Student: How does a binder grip a helical surface where charged side chains are interspersed with methionines and leucines? The target is a carboxymuconolactone decarboxylase-like domain-containing protein.

Target: MDIHEFHENRERRMNLLMSEEHRGIKRFLALDSGAYRDDALDGRTKELLGLVASTVLRCQECITYHAEKCLEHGWSKDELLDALNVALVVGGSITIPHIQEVWETIAQIDE

Starting minibinder: MKVEEIVEAIKNGEDKILTIEEVVELYLYAKEQPNPAGILKNNFPVLRKSDKYYKLKAFDPLEPDEDPRDVFAAFLEQLRNVYKRWKYSQ

Predicted starting complex, target first:
């Protein structure tokens, strides 16, 4: 996925959804964002867990989001590849195209 | 408008129209503030894009079972989305 297109689409689509001001959606998104706050596990660790879980679910936009967040938290590319290998073992070969795509996207991220 | 004025408007529940640069500055400031009380005052702000500007709707009081820390995390994500689009459009 092109990282420029990813961010353009994400900002546009989230803005459309949030502009409806639906209370239930707003509350869900607060719970979702809040799940990654430092608690018993720090946010850095939780983002790596999110990367693995989203890869198993094969949500490419979720995978891209968590990969970028992981790099921001200082996870190395070698560490991300190792985490993606855990997702591969759990989710099977159907995850391979998603891993290939995010690996290509990671090369575009300059953080 | 300076970030301090934007933060004060949010605390007062005052709607504002922001440029993308003002949203970026707000994000860079807010991401270093782990305490919701420093930016939010029991409101759930929403950022809405309108043409070349962003409308900040600041007033939306929290329900008793809403955690202001979660709401602040969601607000940061709204700001981050704008920041990331701006960053990769440079």
């Amino acid at each position: 996925m092109d990282i420029h297109e990813f961010h353009e689409n994400r900002e546009r689509r989230m803005n459309l959804l949030m502009s409806e001001e639906h209370r239930g959606i707003k509350r869900f998104l607060a719970l979702d964002s809040g799940a990654y706050r430092d608690d018993a596990l720090d946010g850095r660790t939780k983002e790596l867990l999110g990367l693995v879980a989203s890869t198993v679910l094969r949500c490419q936009e979720c995978i891209t989001y968590h990969a970028e967040k992981c790099l921001e938290h200082g996870w190395s590319k070698d560490e991300l590849l190792d985490a993606l290998n855990v997702a591969l073992v759990v989710g099977g070969s159907i995850t391979i195209p998603h891993i290939q795509e995010v690996w290509e996207t990671i090369a575009q991220i300059d953080e | 408008m300076k970030v301090e004025e934007i933060v004060e408007a949010i605390k007062n529940g005052e709607d504002k129209i922001l440029t993308i640069e003002e949203v970026v500055e707000l994000y860079l400031y807010a991401k270093e503030q782990p305490n919701p009380a420093g930016i939010l005052k029991n409101n759930f702000p929403v950022l809405r894009k309108s043409d070349k500007y962003y409308k900040l709707k600041a007033f939306d009081p929290l329900e008793p079972d809403e955690d202001p820390r979660d709401v602040f995390a969601a607000f940061l994500e709204q700001l981050r989305n704008v920041y990331k689009r701006w960053k990769y459009s440079q």

Tutor: It must balance pairing charges against burying nonpolar surface. Every structure and binding verdict here is computed rather than measured. Changed residues are the binder's and their partners the target's; the parent is the best design so far.

Student: What about tyrosine in place of Arg48, phenylalanine in place of Ala74 and methionine in place of Lys84?

Tutor: Predicted affinity increases, making this candidate the parent. Tyr48 replaces a salt bridge to target Glu21 with a hydrogen bond and adds packing against Asn15 and Met18. Phe74 reaches beyond Ala30 to Met18 and Leu29. Met84 gives up salt bridges but still lies against His7 and Glu68. Greater nonpolar burial probably helps, though no change is isolated.

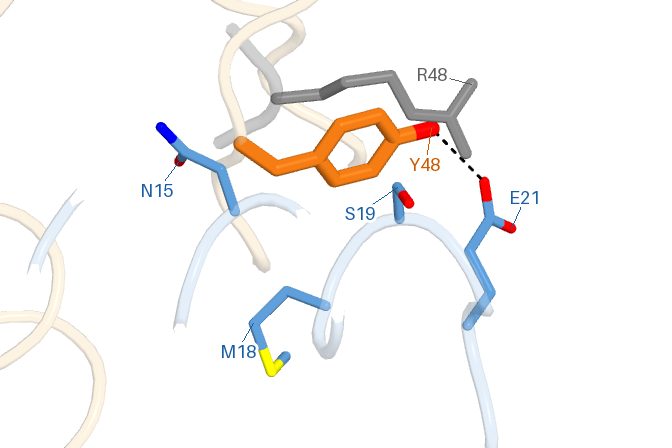
Tyrosine in place of Arg48 near Asn15, Met18 and Glu21, with the old side chain gray, the new orange and target residues blue. These views use one predicted model apiece and draw its polar contacts as dashes; the description keeps to bonds found in a majority of the models.

Student: Isoleucine in place of Val46, asparagine in place of Asp70 and tyrosine in place of Arg80?

Tutor: This candidate comes out behind in the prediction. Ile46 keeps valine's partners, while Tyr80 exchanges salt bridges for a hydrogen bond to Glu68. Asn70 reduces the Arg37 salt bridge to a hydrogen bond, and binder Tyr48 loses Glu21; either may be costly.

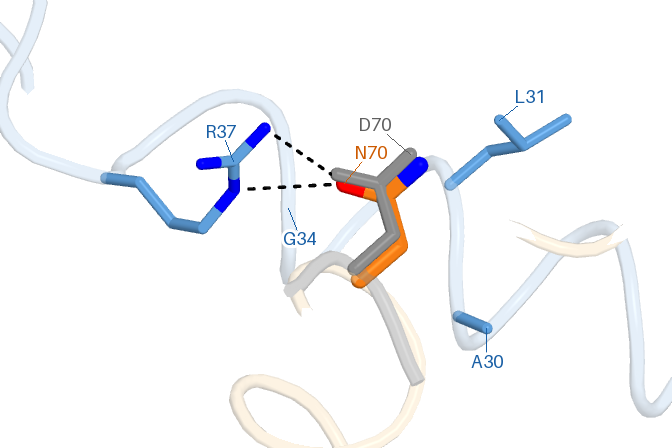
Asparagine in place of Asp70, near Ala30 and Arg37.

Student: Leucine in place of Phe44, arginine in place of Lys49 and serine in place of Asp70?

Tutor: It is predicted to bind worse. Leu44 shifts from Ala30 to Arg27, and Arg49 preserves the Asn15 contacts. Small, neutral Ser70 only grazes the target, again forfeiting the Arg37 salt bridge.

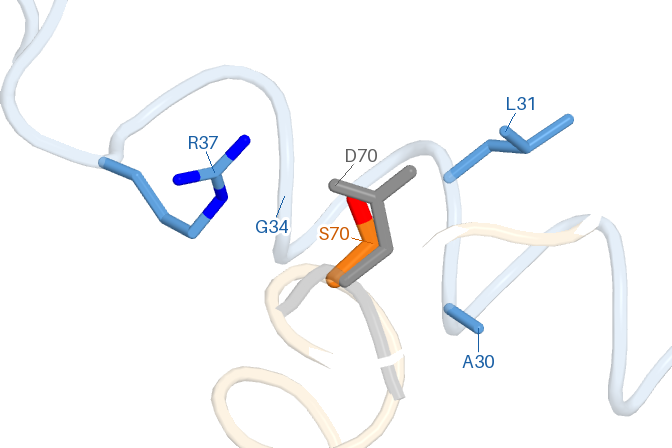
Serine in place of Asp70, near Gly34 and Arg37.

Student: Arginine in place of Tyr48, isoleucine in place of Lys49 and tryptophan in place of Asn81?

Tutor: Predicted affinity decreases. Ile49 adds Glu11 contact, and Trp81 trades an Arg10 hydrogen bond for Met14 and Met18. Arg48 forms a salt bridge with Glu21 but loses the ring's broad packing, perhaps outweighing those gains.

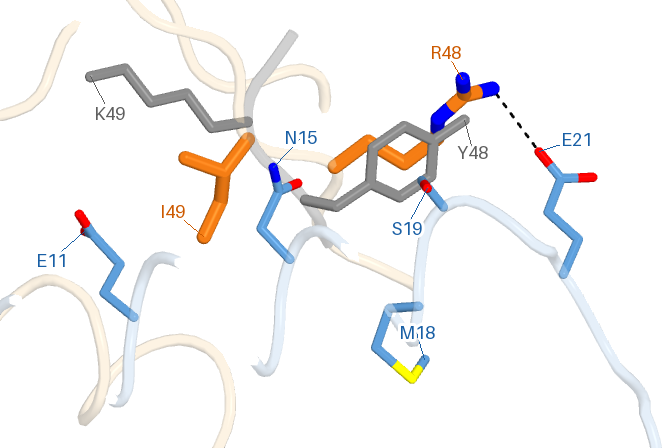
Arginine in place of Tyr48 and isoleucine in place of Lys49, near Glu11, Asn15 and Glu21.

Student: Isoleucine in place of Val46, tyrosine in place of Arg80 and isoleucine in place of Asn81?

Tutor: The combination is predicted to be advantageous and becomes the parent. Ile46 adds Glu21 contact. Tyr80 rests on Lys69 without arginine's charge repulsion and hydrogen-bonds to Glu72. Ile81 exchanges its predecessor's hydrogen bond for packing against Arg10, Glu11 and Met14; even charged residues offer nonpolar stems. The first two changes also appeared alongside Asn70, so Ile81, retaining Asp70, or both may make the difference.

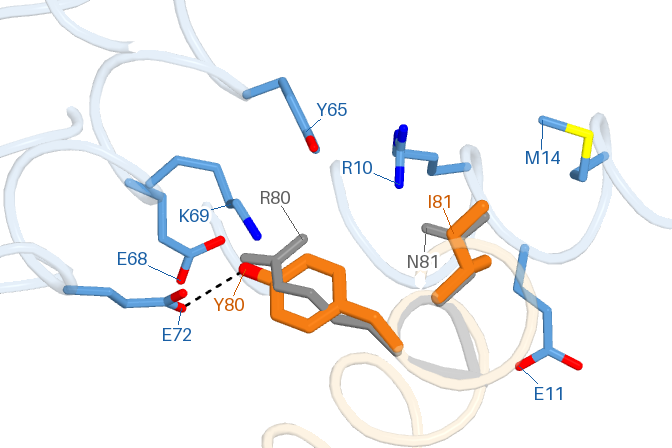
Tyrosine in place of Arg80 and isoleucine in place of Asn81, near Arg10, Met14, Lys69 and Glu72.

Student: Tryptophan in place of Phe74, valine in place of Tyr80 and leucine in place of Arg85?

Tutor: The prediction puts it behind. Trp74 additionally reaches Met14 and Ser33, but short Val80 loses Glu72, and Leu85 loses His7 and the Glu11 salt bridge. Those losses could mask any benefit from the larger ring.

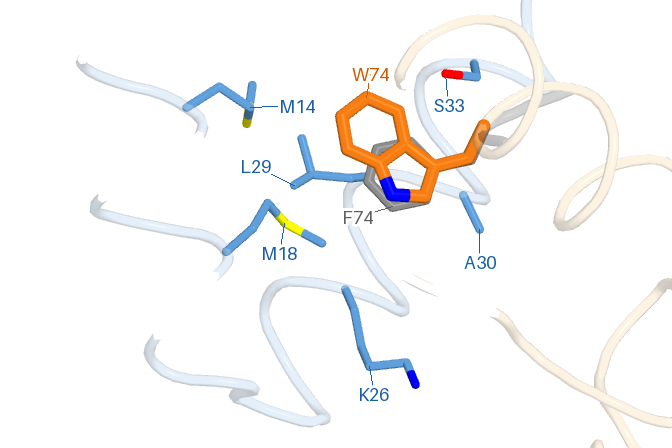
Tryptophan in place of Phe74, near Met14, Met18 and Leu29.

Student: Arginine in place of Tyr54, glutamine in place of Arg69 and asparagine in place of Met84?

Tutor: Predicted affinity decreases sharply. Gln69 replaces repulsion from Arg37 with a hydrogen bond, seemingly useful. However, Arg54 loses tyrosine's hold on Glu11, Asn84 loses Glu68, and binder Tyr48 sheds contacts, suggesting a wider loosening.

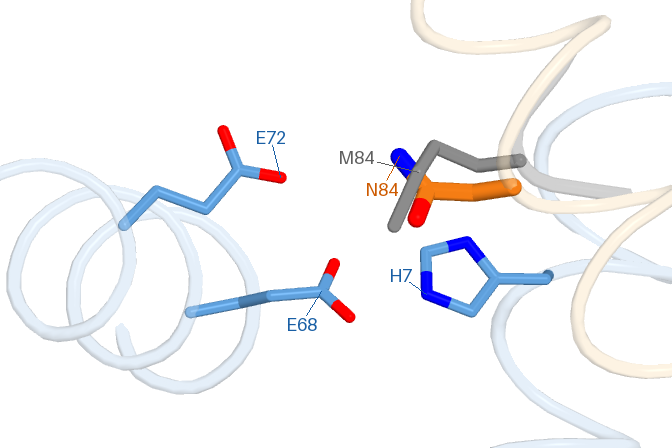
Asparagine in place of Met84, near His7 and Glu68.

Student: Histidine in place of Phe44, aspartate in place of Ile46 and phenylalanine in place of Glu77?

Tutor: This is predicted to be severely damaging. No reliable bound arrangement emerges, so only the old contacts offer clues. Polar groups replace side chains that packed against Met18, Lys26 and Ala30, while phenylalanine cannot reproduce glutamate's bonds to Arg10 and Tyr65.

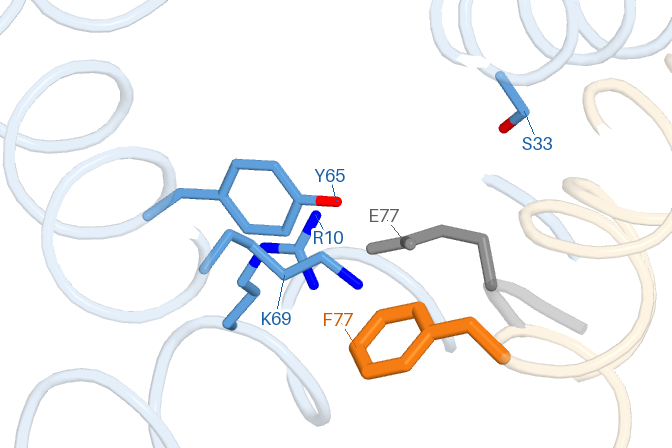
Phenylalanine in place of Glu77, overlaid on the parent's pose near Arg10 and Tyr65.

Student: Leucine in place of Asp70, glutamate in place of Tyr80 and lysine in place of Val82?

Tutor: Predicted binding is worse. Leu70 adds Leu31 packing but cannot pair with Arg37. Glu80 attracts Lys69 yet sits beside like-charged Glu72. Lys82's new hydrogen bond to Asn15 apparently cannot compensate.

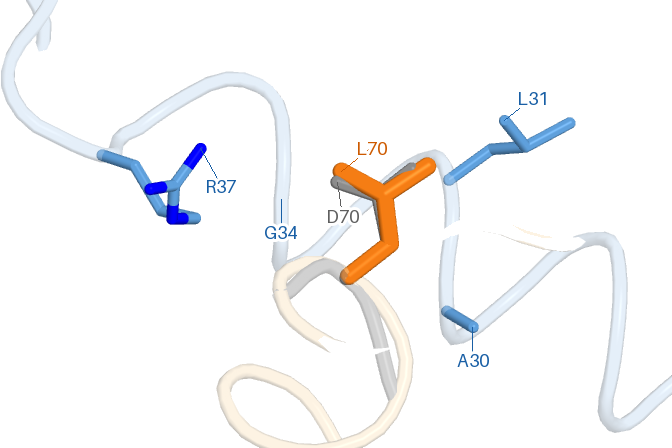
Leucine in place of Asp70, near Leu31 and Arg37.

Student: Tyrosine in place of Val71, histidine in place of Ala73 and tyrosine in place of Arg85?

Tutor: This one falls behind in the prediction. Tyr71 settles against Ala30, and His73 adds hydrogen bonds to Ser33. Tyr85 surrenders His7 and the Glu11 salt bridge, a possible cost, though the contacts give no clear explanation.

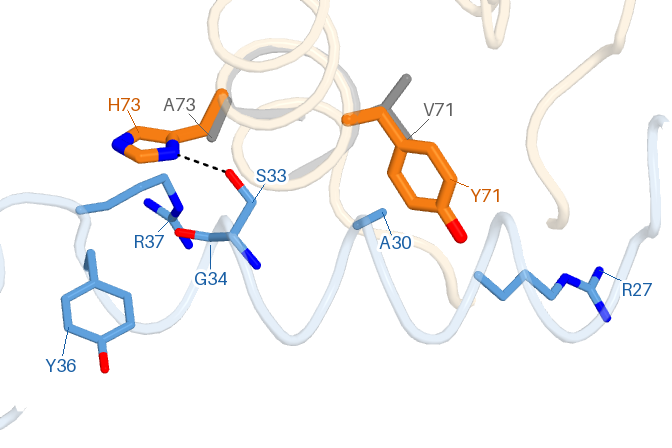
Histidine in place of Ala73 and tyrosine in place of Val71, near Ala30, Ser33 and Arg37.

Student: Alanine in place of Phe74, tyrosine in place of Ile81 and lysine in place of Met84?

Tutor: Together they are predicted to be damaging. Ala74 cannot reach Met18 or Leu29. Tyr81 swaps Glu11 for Tyr65, perhaps displacing binder Glu77, which loses its Arg10 salt bridge. Lys84 recovers salt bridges to Glu68 and Glu72, apparently not enough.

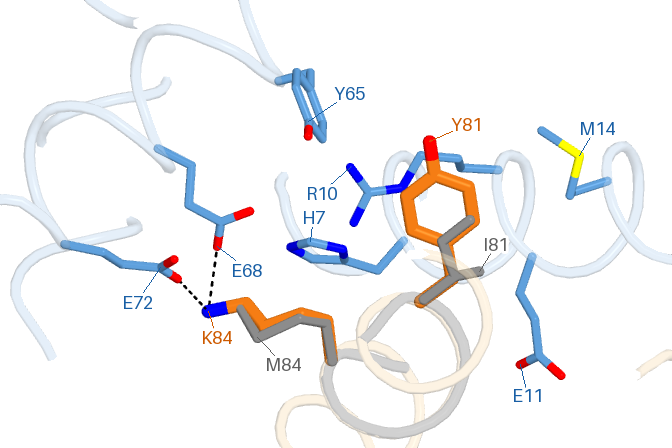
Tyrosine in place of Ile81 and lysine in place of Met84, near Arg10, Tyr65 and Glu68.

Student: Arginine in place of Tyr48, leucine in place of Lys49 and alanine in place of Phe74?

Tutor: It is predicted to bind far worse. Arg48 turns to Glu11, Leu49 loses Asn15, and Ala74 retains only Ala30. Binder Phe44 and Ile46 also lose packing, suggesting that the interface shifts without both rings against Met18.

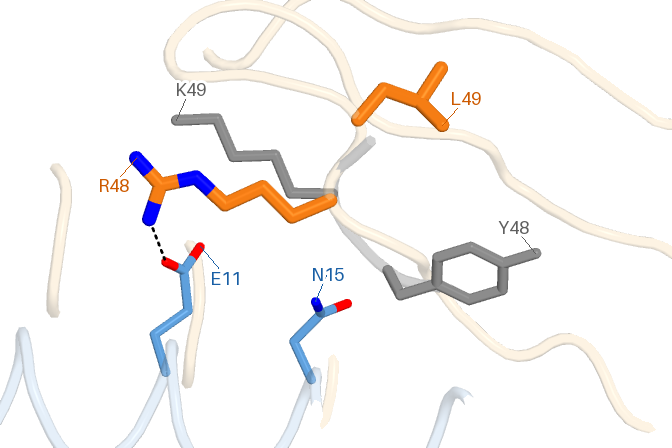
Arginine in place of Tyr48 and leucine in place of Lys49 near Glu11 and Asn15, with the parent overlaid on the new pose.

Student: Isoleucine in place of Glu66, tyrosine in place of Phe74 and aspartate in place of Glu77?

Tutor: Predicted affinity drops. Ile66 still touches Arg27, without the salt bridge. Tyr74 exchanges Met18 for Ser33. Asp77 bonds to Ser33 instead of Arg10 and Tyr65, suggesting that reach matters alongside charge.

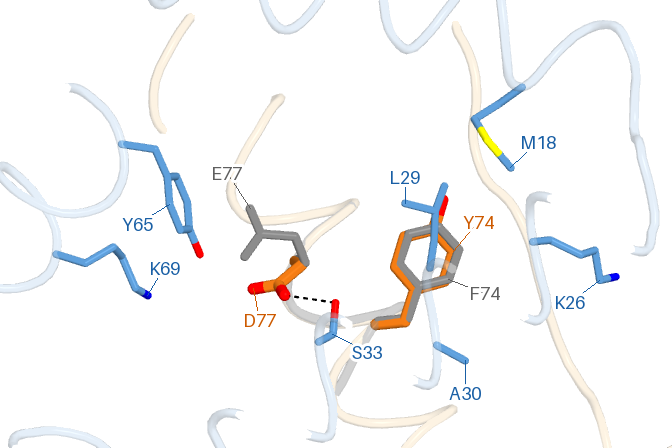
Tyrosine in place of Phe74 and aspartate in place of Glu77, near Met18, Ser33 and Tyr65.

Student: Phenylalanine in place of each of Leu47, Glu66 and Tyr88?

Tutor: The candidate trails in the prediction. Phe47, like leucine, only brushes Met18. Phe66 gains Ala30 and Leu31 but sacrifices the Arg27 salt bridge. Phe88 keeps its packing but lacks the hydroxyl that bonded to Glu68. The polar losses may dominate.

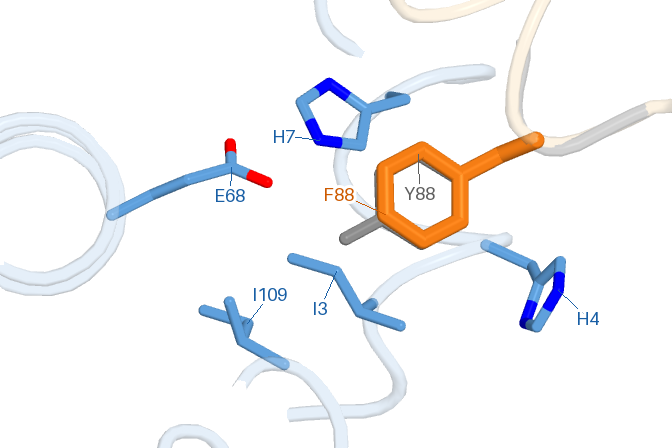
Phenylalanine in place of Tyr88, near Ile3, His4, His7 and Glu68.

Student: Valine in place of Phe74, alanine in place of Tyr80 and lysine in place of Arg85?

Tutor: Binding is predicted to be worse. Val74 misses Met18, Ala80 makes no lasting contact, and Lys85 keeps the Glu11 salt bridge but loses His7. Smaller side chains probably leave too much uncovered.

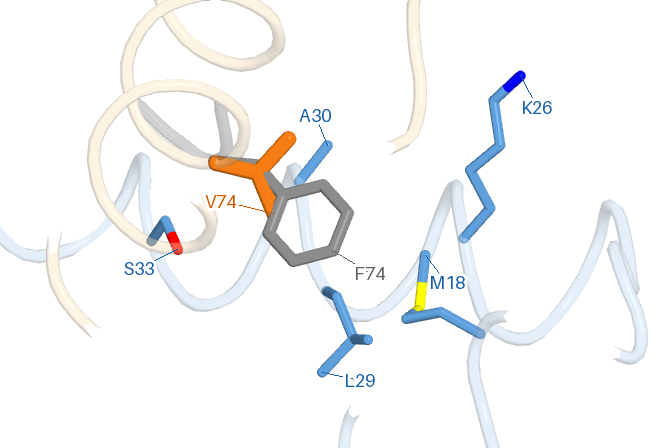
Valine in place of Phe74, near Met18, Leu29 and Ala30.

Student: Phenylalanine in place of Ile46, leucine in place of Phe74 and glutamine in place of Ile81?

Tutor: Predicted affinity decreases greatly. Phe46 keeps the same partners, Leu74 loses Met18, and Gln81 hydrogen-bonds to Arg10 but abandons Glu11 and Met14. Uncovering the methionines is a plausible cause.

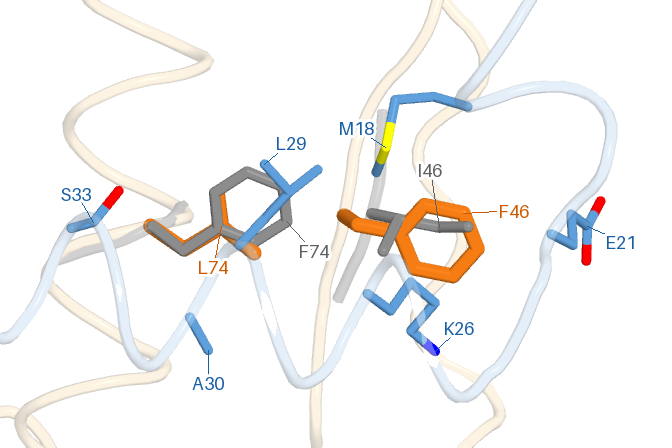
Leucine in place of Phe74 and phenylalanine in place of Ile46, near Met18, Lys26 and Leu29.

Student: Which design is best overall?

Tutor: The parent carrying Ile46, Tyr48, Phe74, Tyr80, Ile81 and Met84, which is predicted to bind better than the start, with a confidently modelled interface.

Final sequence: MKVEEIVEAIKNGEDKILTIEEVVELYLYAKEQPNPAGILKNNFPILYKSDKYYKLKAFDPLEPDEDPRDVFAFFLEQLYIVYMRWKYSQ

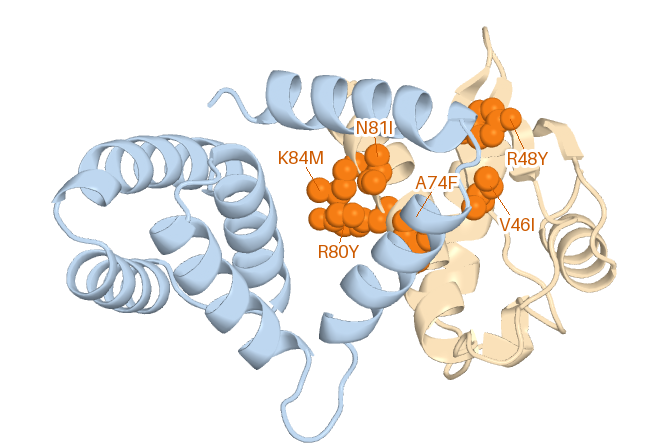
The final complex, with the target pale blue, the binder pale orange and changed side chains as orange spheres.

Student: What does this target want from a binder?

Tutor: The predictions favor nonpolar coverage of target Met14, Met18, Leu29 and Ala30, supplied by binder Phe44, Ile46, Tyr48, Phe74 and Ile81. Tyr80 suits the mixed charges of Lys69 and Glu72, while Met84 and Tyr88 cover His7.

They also favor keeping polar partners: binder acids at 66, 70 and 77 for target Arg27, Arg37 and Arg10, and binder Tyr54 and Arg85 for Glu11. Avoid shrinking the rings at 48, 74 and 80, neutralizing those acids, or making 46 and 81 polar. Because the changes come in groups, each individual preference remains an inference.